# Nanobody substitutions against a polyhydroxyalkanoic acid system protein

The target is a polyhydroxyalkanoic acid system protein from Cellvibrionaceae.

Target sequence, possibly one domain of the protein: MKEVRVRRQHQLGQQACLEIADKITDGLINRIGGSKSVDGNTIHYKHISGSKGELVATDSALEINVKLGLLVRSLGKTIEQEINEACDKHLG

Starting nanobody, numbered sequentially rather than by an antibody scheme: QVQLVESGGGLVQAGGSLRLSCAASGFLAAFGRMAWYRQAPGKEREWVAAINGLFGIIKYADSVKGRFTISRDNAKNTVYLQMNSLKPEDTAVYYCYVQTSGDYWGQGTQVTVSA

This is the structural model for those sequences.
């Protein structure tokens, strides 16, 4: 199973990072659907394609891991690029 | 396979506006990064604006910021380029570009801005 992993450092603190991760995930759901659940400082995302995401907010980093469903594995490079662009926009 | 159909080019006086459209079709096109490029005679193709497929994040070339607006209609899988305050130096063939698992280009639409 192809995975995408992105770690972005920040100086915003865990609560602000979690709010940003939540905003990023809501934007994704609005665009392509799916669902989320929040467990402490971790947001879990699931999509009908079989893809699953995990966004972990810490005091100093946002850690994003996506396991791609079989039918969308060819998009891994594009998805990684777009995740980095979302981080650029929201974390600076 | 991804197919791109461009429209909206034409002749316009300086200061005028045009709206370009690019409809994308194909299984993976809905997830693709979409962009506009342009190529003036004798010059290399240059990037103009982009919108990413998952998050709708928008970027512009410095030469068009504040004058051009890229947008996307998710239901139609169509990207638009609203071009305002047009200048003669905006004259070019404008190309739609979609990046999915591969790179896909439209055939281009001519934009001509007269003084």
């Amino acid at each position: 199973m192809k995975e995408v992993r992105v770690r972005r450092q920040h100086q915003l603190g865990q609560q602000a990072c979690l709010e940003i991760a939540d905003k990023i995930t809501d934007g994704l759901i609005n665009r392509i659907g799916g669902s989320k659940s929040v467990d402490g400082n971790t947001i879990h995302y699931k999509h009908i394609s079989g893809s699953k995401g995990e966004l972990v907010a810490t005091d100093s980093a946002l850690e994003i891991n996506v396991k791609l469903g079989l039918l969308v594995r060819s998009l891994g490079k594009t998805i990684e690029q777009e995740i980095n662009e979302a981080c650029d926009k929201h974390l600076g | 396979q991804v197919q791109l159909v461009e429209s909206g080019g034409g002749l316009v006086q300086a200061g005028g506006s045009l709206r370009l459209s690019c409809a994308a079709s194909g299984f993976l096109a809905a997830f693709g990064r979409m962009a506009w490029y342009r190529q003036a005679p004798g010059k290399e193709r240059e990037w103009v604006a982009a919108i990413n497929g998952l998050f709708g994040i928008i970027k512009y070339a410095d030469s068009v910021k504040g004058r051009f607006t890229i947008s996307r209609d998710n239901a139609k899988n169509t990207v638009y380029l609203q071009m305002n305050s047009l200048k003669p130096e905006d004259t070019a063939v404008y190309y739609c570009y979609v990046q999915t698992s591969g790179d896909y280009w439209g055939q281009g639409t001519q934009v001509t801005v007269s003084a």

Nothing here was measured: all structures and outcomes are computed predictions.

## Trial 1

How does Thr100Ile, in the binder's CDR3, compare with the reference (the best design so far, initially the starting nanobody)?

Result: The substitution is predicted to be tolerated, with about the same standing, and is not kept. Thr100 hydrogen-bonds through its backbone to target Thr78, whereas isoleucine rests against target Leu75. Binder Arg72 and Asn77 also gain contacts with target Arg31, so gains and losses may cancel.

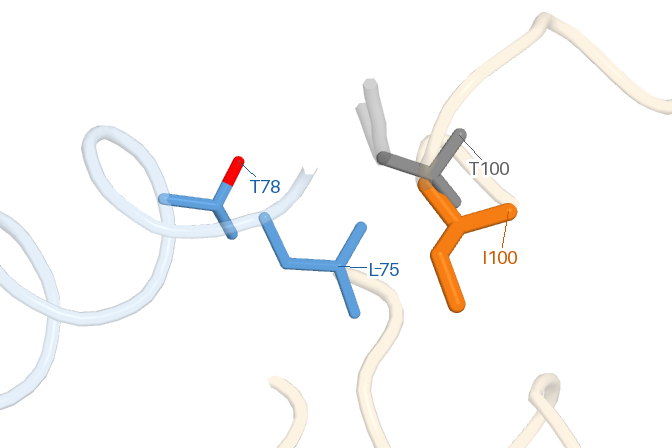
Thr100Ile with target Leu75 and Thr78, showing the old side chain in gray, the new in orange and target residues in blue. Here and below, any dashes link polar atoms that lie close in one sampled model; the text follows the consensus of the predictions, so the two can differ.

## Trial 2

What does Gly32Arg do in the binder's CDR1?

Result: Computed binding goes down. Gly32 only grazes target Glu82, and the arginine variant cannot be placed reliably. A nearby acid might seem a natural partner for arginine, but there may be too little room for a long side chain.

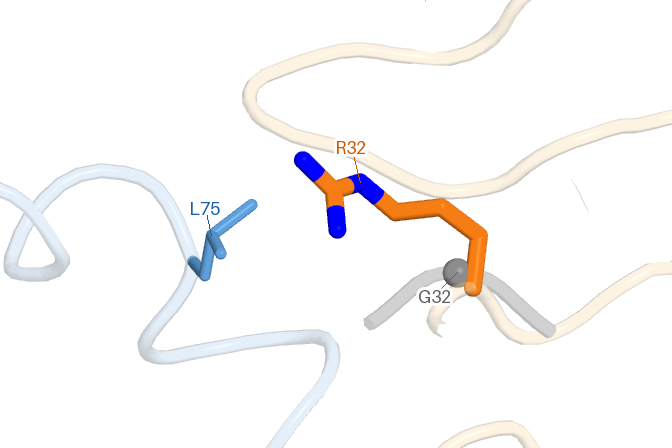
Gly32Arg with target Leu75.

## Trial 3

How does the binder fare with Leu54Tyr in CDR2?

Result: It comes out far behind in the prediction. Leu54 nestles among target Leu28, Ile32, Ile79 and Glu82, and its backbone hydrogen-bonds to that glutamate. Tyrosine's contacts are uncertain, but its larger, polar-tipped ring probably fits this mostly nonpolar patch poorly.

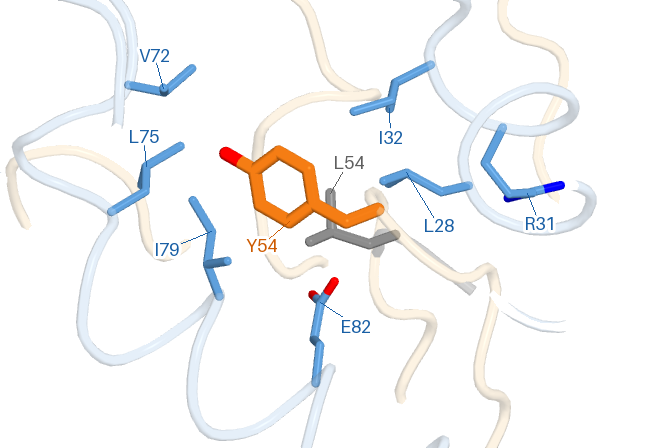
Leu54Tyr among target residues including Leu28, Ile32, Ile79 and Glu82.

## Trial 4

What follows from Gly53Ala/Gln99Pro, in the binder's CDR2 and CDR3?

Result: The pair is predicted to be damaging. The Gly53 backbone hydrogen-bonds to target Arg31 and Glu82, while Gln99 lightly brushes target Thr78 and Gln81. No dependable arrangement emerges for the variant. Both substitutions restrict backbone shape, and either could be responsible.

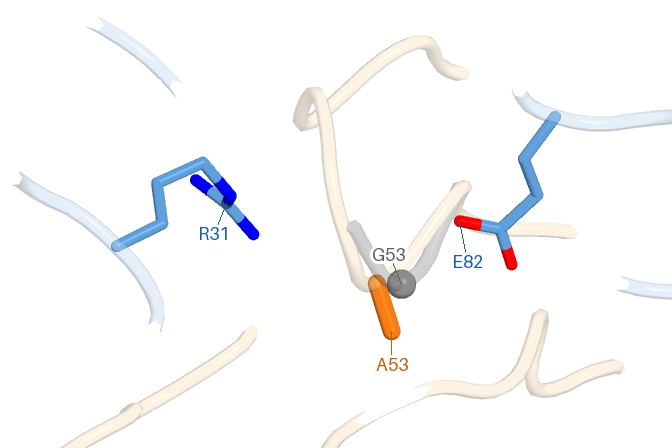
Gly53Ala with target Arg31 and Glu82.

## Trial 5

What is the effect of Asn52Asp in the binder's CDR2?

Result: Computed binding goes down sharply. Asn52 lies against target Glu82 and hydrogen-bonds to target Glu85. The variant's placement is unresolved, but repulsion is a likely cause: aspartate keeps asparagine's size while trading a hydrogen-bond donor for a negative charge beside these acids.

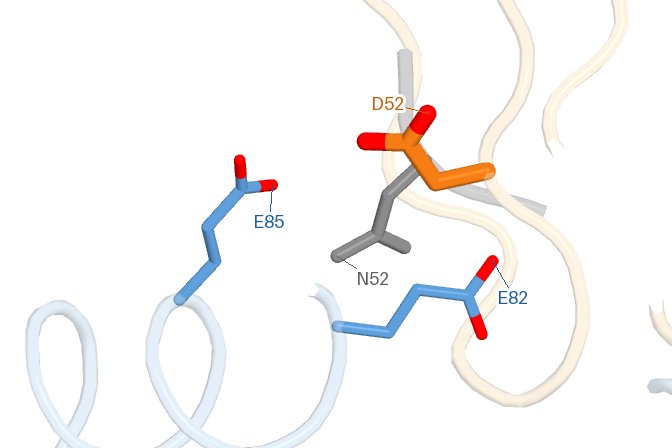
Asn52Asp with target Glu82 and Glu85.

## Trial 6

Where does Leu54Ile/Phe55Gly, in CDR2, leave the binder?

Result: The prediction puts it far behind the reference. Next to binder Leu54, Phe55 presses against target Ile24, Leu28, Glu82, Ile83 and Ala86, all in helices. The new contacts cannot be established. Removing the ring plausibly uncovers this surface, although the reshaped side chain at 54 may share the blame.

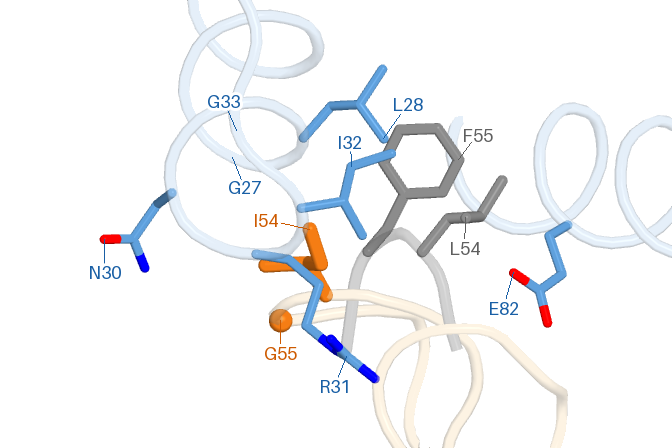
Leu54Ile/Phe55Gly laid onto the reference pose, with target residues including Leu28, Ile32 and Glu82.

## Trial 7

What happens with Arg33Leu in the binder's CDR1?

Result: This substitution is predicted to be very damaging. Arg33 forms a salt bridge with target Glu85. The variant has no trustworthy placement, but uncharged leucine cannot supply that pairing, which probably accounts for the loss.

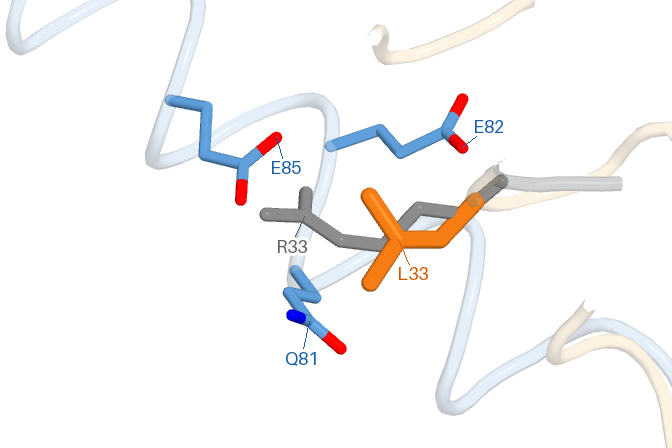
Arg33Leu laid onto the reference pose, with target Gln81, Glu82 and Glu85.

## Trial 8

How does the binder respond to Phe55Tyr in CDR2?

Result: Computed binding goes down steeply. Tyrosine adds only a hydroxyl, yet the modelled complex becomes uncertain. Phenylalanine's neighbours include target Ile24, Leu28 and Ile83, which may offer that hydroxyl neither space nor a hydrogen-bond partner.

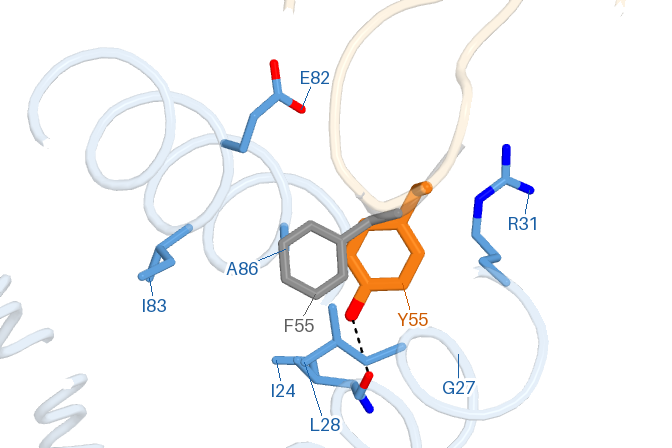
Phe55Tyr with target residues including Ile24, Leu28, Ile83 and Ala86.

## Trial 9

What comes of Phe31Gly/Phe55Trp, in the binder's CDR1 and CDR2?

Result: The variant comes out well behind in the prediction, a large loss. Glycine removes the ring that covers target Ile32 and Leu75, while tryptophan enlarges the one beside target Ile24 and Ile83. Lost packing and crowding are both plausible, but the new geometry is unclear and neither substitution is tested alone.

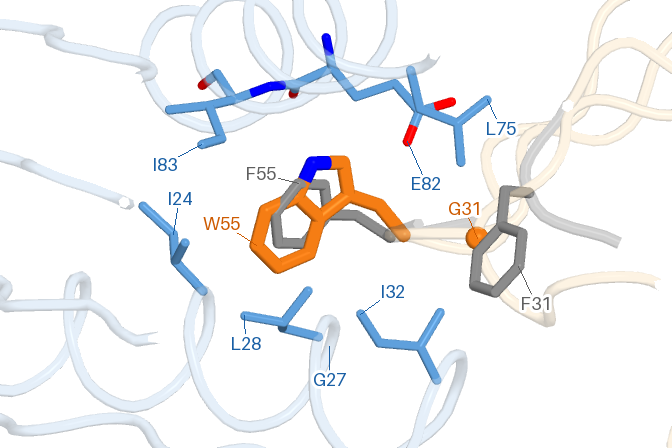
Phe31Gly/Phe55Trp with target residues including Ile24, Ile32, Leu75 and Ile83.

## Trial 10

How does Arg33Ile, in the binder's CDR1, compare with the reference?

Result: It is predicted to be severely damaging. Like leucine, isoleucine cannot reproduce arginine's salt bridge to target Glu85, and its own contacts remain undetermined. Different branching apparently does nothing to replace the charge.

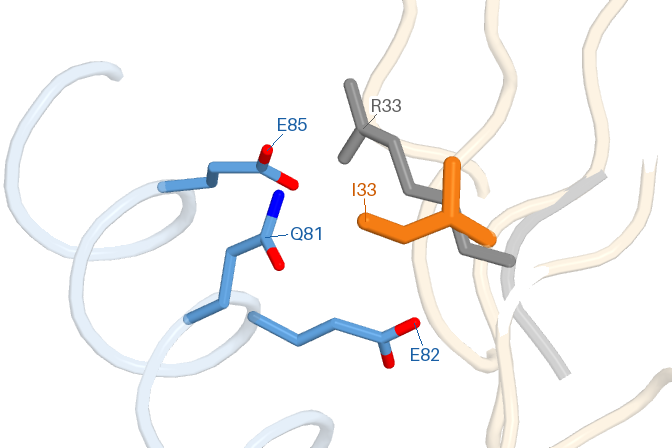
Arg33Ile laid onto the reference pose, with target Gln81, Glu82 and Glu85.

## Trial 11

What does the polar substitution Arg33Asn do at the same binder position?

Result: Computed binding goes down by a wide margin. Asparagine can form hydrogen bonds, but it is short and neutral, and the variant finds no convincing fit. Together, the three replacements suggest that target Glu85 calls for arginine's charge, its reach or both.

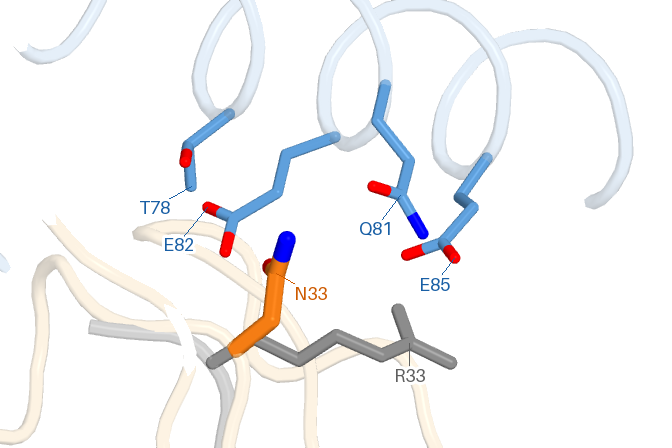
Arg33Asn laid onto the reference pose, with target Thr78, Gln81, Glu82 and Glu85.

## Trial 12

What is the outcome of Leu54Ala in the binder's CDR2?

Result: Alanine comes out behind in the prediction. Its position is uncertain, but a methyl group probably cannot fill the space leucine occupies among target Leu28, Ile32 and Ile79. Shrinking this side chain costs less than changing it to tyrosine.

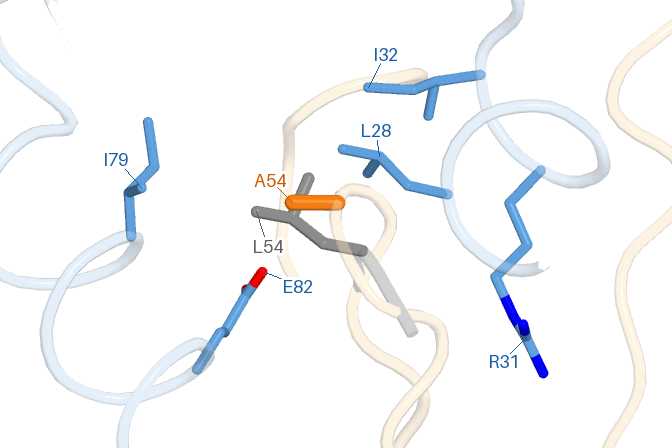
Leu54Ala with target Leu28, Arg31, Ile32, Ile79 and Glu82.

## Trial 13

How does Phe55Asn in CDR2 affect the binder?

Result: The change is predicted to be highly damaging. No reliable contacts can be assigned to asparagine. A small polar amide is presumably a poor substitute for the ring that spans target Ile24, Leu28, Ile83 and Ala86.

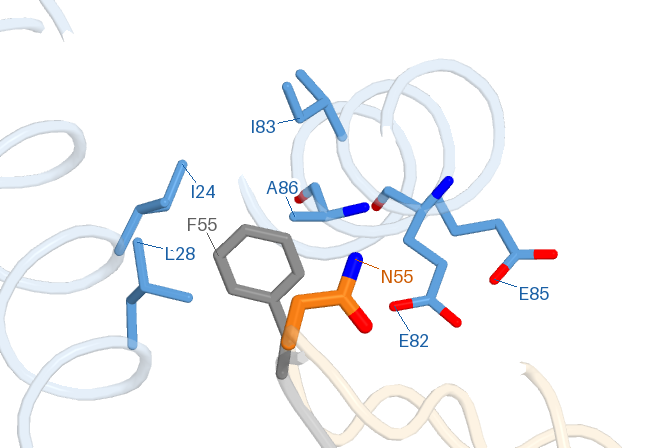
Phe55Asn laid onto the reference pose, with target residues including Ile24, Leu28, Ile83 and Ala86.

## Trial 14

What happens when the binder carries Ile58Thr in CDR2?

Result: Computed binding goes up, and this variant becomes the reference. Neither residue at 58 touches the target consistently. Elsewhere, binder Lys59 gains a salt bridge to target Glu85, and binder Asn74 gains a hydrogen bond to the backbone of target Arg31. The effect seems indirect, perhaps through how CDR2 sits.

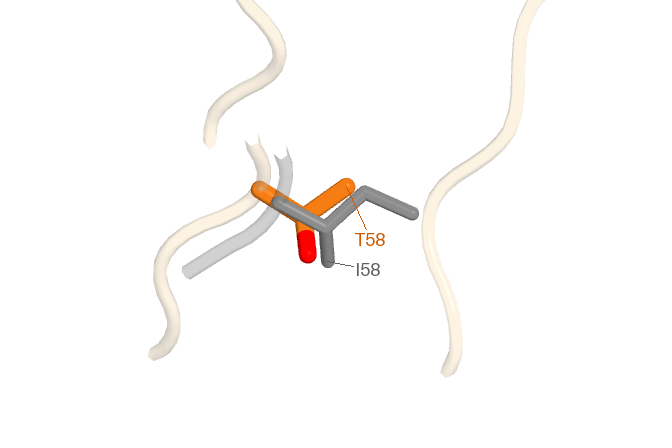
Ile58Thr, with no target residue close enough to be drawn.

## Trial 15

What does Ser101Asp, in the binder's CDR3, do on top of Ile58Thr?

Result: It is predicted to be advantageous and joins the reference. Serine and aspartate both lie against target Ser74, and the salt bridge from binder Lys59 to target Glu85 disappears. These contacts do not explain the gain.

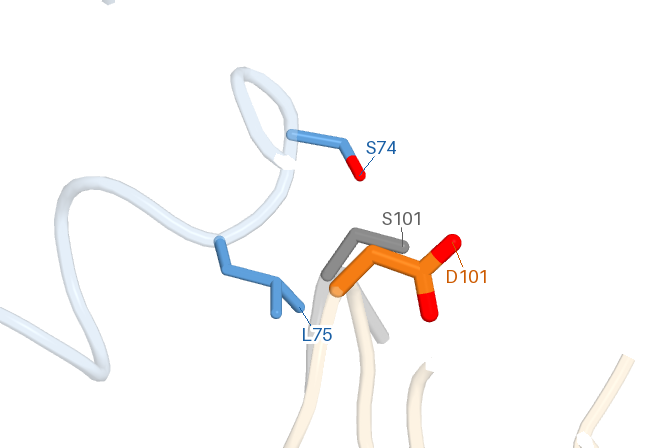
Ser101Asp with target Ser74 and Leu75.

## Trial 16

How does Leu54Ile, in the binder's CDR2, fare as the only change to this reference?

Result: It comes out behind in the prediction and is not kept. Isoleucine retains the packing and backbone hydrogen bond with target Glu82, but loses leucine's contact with target Leu28 and Ile79. Branching nearer the backbone may seat it less well in this loop.

Elsewhere, binder Arg33 and Asn52 lose hydrogen bonds to target Glu82, and binder Asp101 leaves target Ser74. New contacts from binder Phe27 to target Leu71, and from the binder's Phe55 backbone to target Glu82, apparently do not compensate.

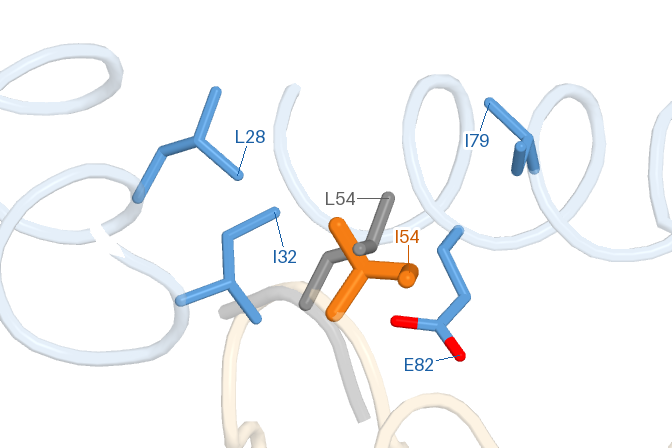
Leu54Ile with target Leu28, Ile32, Ile79 and Glu82.

## Trial 17

What is the effect of Gly53Ile/Phe55Tyr in the binder's CDR2?

Result: Computed binding goes down greatly. In the reference, the Gly53 backbone hydrogen-bonds to target Glu82 and Phe55 covers the adjoining nonpolar surface; the variant's arrangement is in doubt. Phe55Tyr is already very damaging in trial 8, so any added cost from bulk at 53 cannot be separated out.

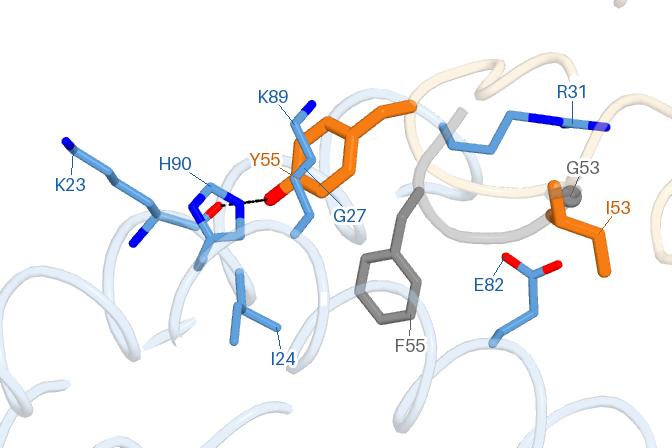
Gly53Ile/Phe55Tyr with target residues including Ile24, Gly27, Arg31 and Glu82.

## Trial 18

Where does Leu54Ile/Gly56Pro, in CDR2, place the binder?

Result: It comes out ahead in the prediction, and both substitutions enter the reference. Gly56 only skims target Arg31, whereas proline settles against target Gly27. Ile54 now reaches target Leu28, Ile32 and Ile79 while keeping its Glu82 contacts. Binder Phe27 meets target Leu71, and the backbones of binder Ala30 and Gly53 hydrogen-bond to target Arg31, although binder Arg33 and Asn52 lose hydrogen bonds to target Glu82.

Only proline distinguishes this variant from trial 16, so it makes the difference when Ile54 is present. Its ring may hold the loop in a shape that suits isoleucine, while covering the helix where the target has no side chain.

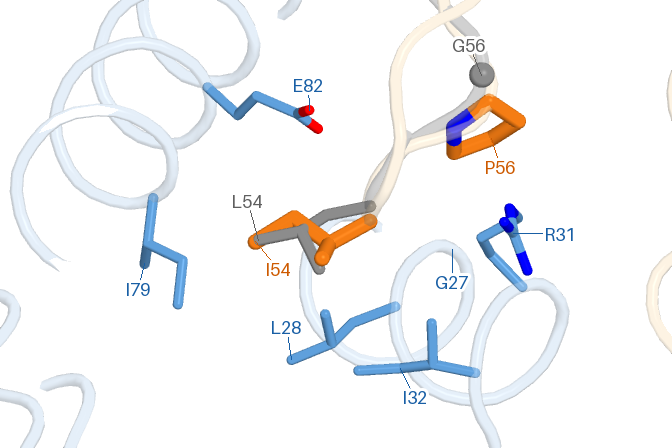
Leu54Ile/Gly56Pro with target Gly27, Leu28, Arg31, Ile32, Ile79 and Glu82.

## Trial 19

What follows from Leu28Asp/Pro56Gly, in the binder's CDR1 and CDR2?

Result: The pair is predicted to be very damaging, and the reference stands. Binder Leu28 leans on target Leu75 and Pro56 on target Gly27, while neither replacement can be located with confidence. Reverting proline alone would recreate the variant of trial 16. Putting a charge beside target Leu75 may add to that loss.

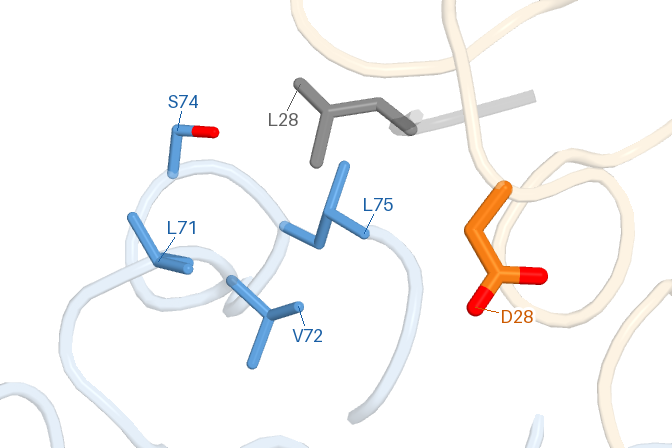
Leu28Asp laid onto the reference pose, with target Leu71, Val72, Ser74 and Leu75.

## The final design

The best design is that of trial 18, carrying Leu54Ile/Gly56Pro/Ile58Thr/Ser101Asp. It comes out far ahead of the start in the prediction, and its interface is modelled with moderate confidence.

Final sequence: QVQLVESGGGLVQAGGSLRLSCAASGFLAAFGRMAWYRQAPGKEREWVAAINGIFPITKYADSVKGRFTISRDNAKNTVYLQMNSLKPEDTAVYYCYVQTDGDYWGQGTQVTVSA

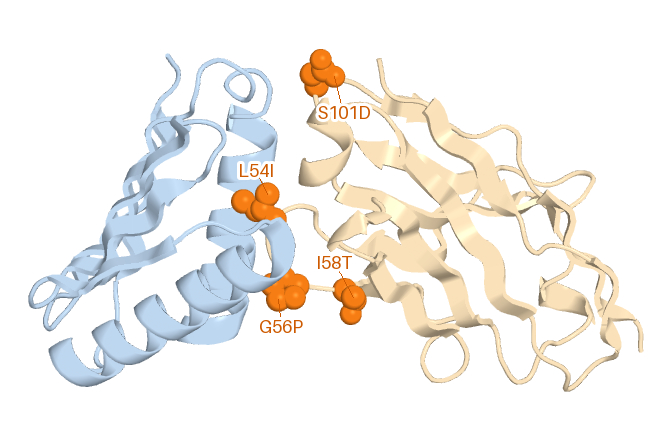
The whole final complex, with the target pale blue, the binder pale orange and side chains that differ from the start as orange spheres.

## What this target wants from a binder

The predictions favor a closely fitted nonpolar CDR2 against the target's helices at Ile24, Leu28, Ile32, Ile79 and Ile83. That means phenylalanine at binder position 55 and a medium-sized aliphatic residue at 54: leucine or, better, isoleucine paired with Pro56. Binder Phe27, Leu28 and Phe31 extend the nonpolar contact to the target loop bearing Leu71, Val72 and Leu75, though none is tested alone.

Facing target Glu82 and Glu85, the predictions favor a long, positive side chain at binder position 33 and a neutral hydrogen-bond donor at 52, with Gly53 supplying backbone hydrogen bonds. Binder Thr58 and Asp101 also raise computed binding, for less evident reasons.

The changes they disfavor in the binder are arginine at 32, uncharged replacements at 33, an acid at 52, much larger or smaller residues at 54, and polar groups at 55.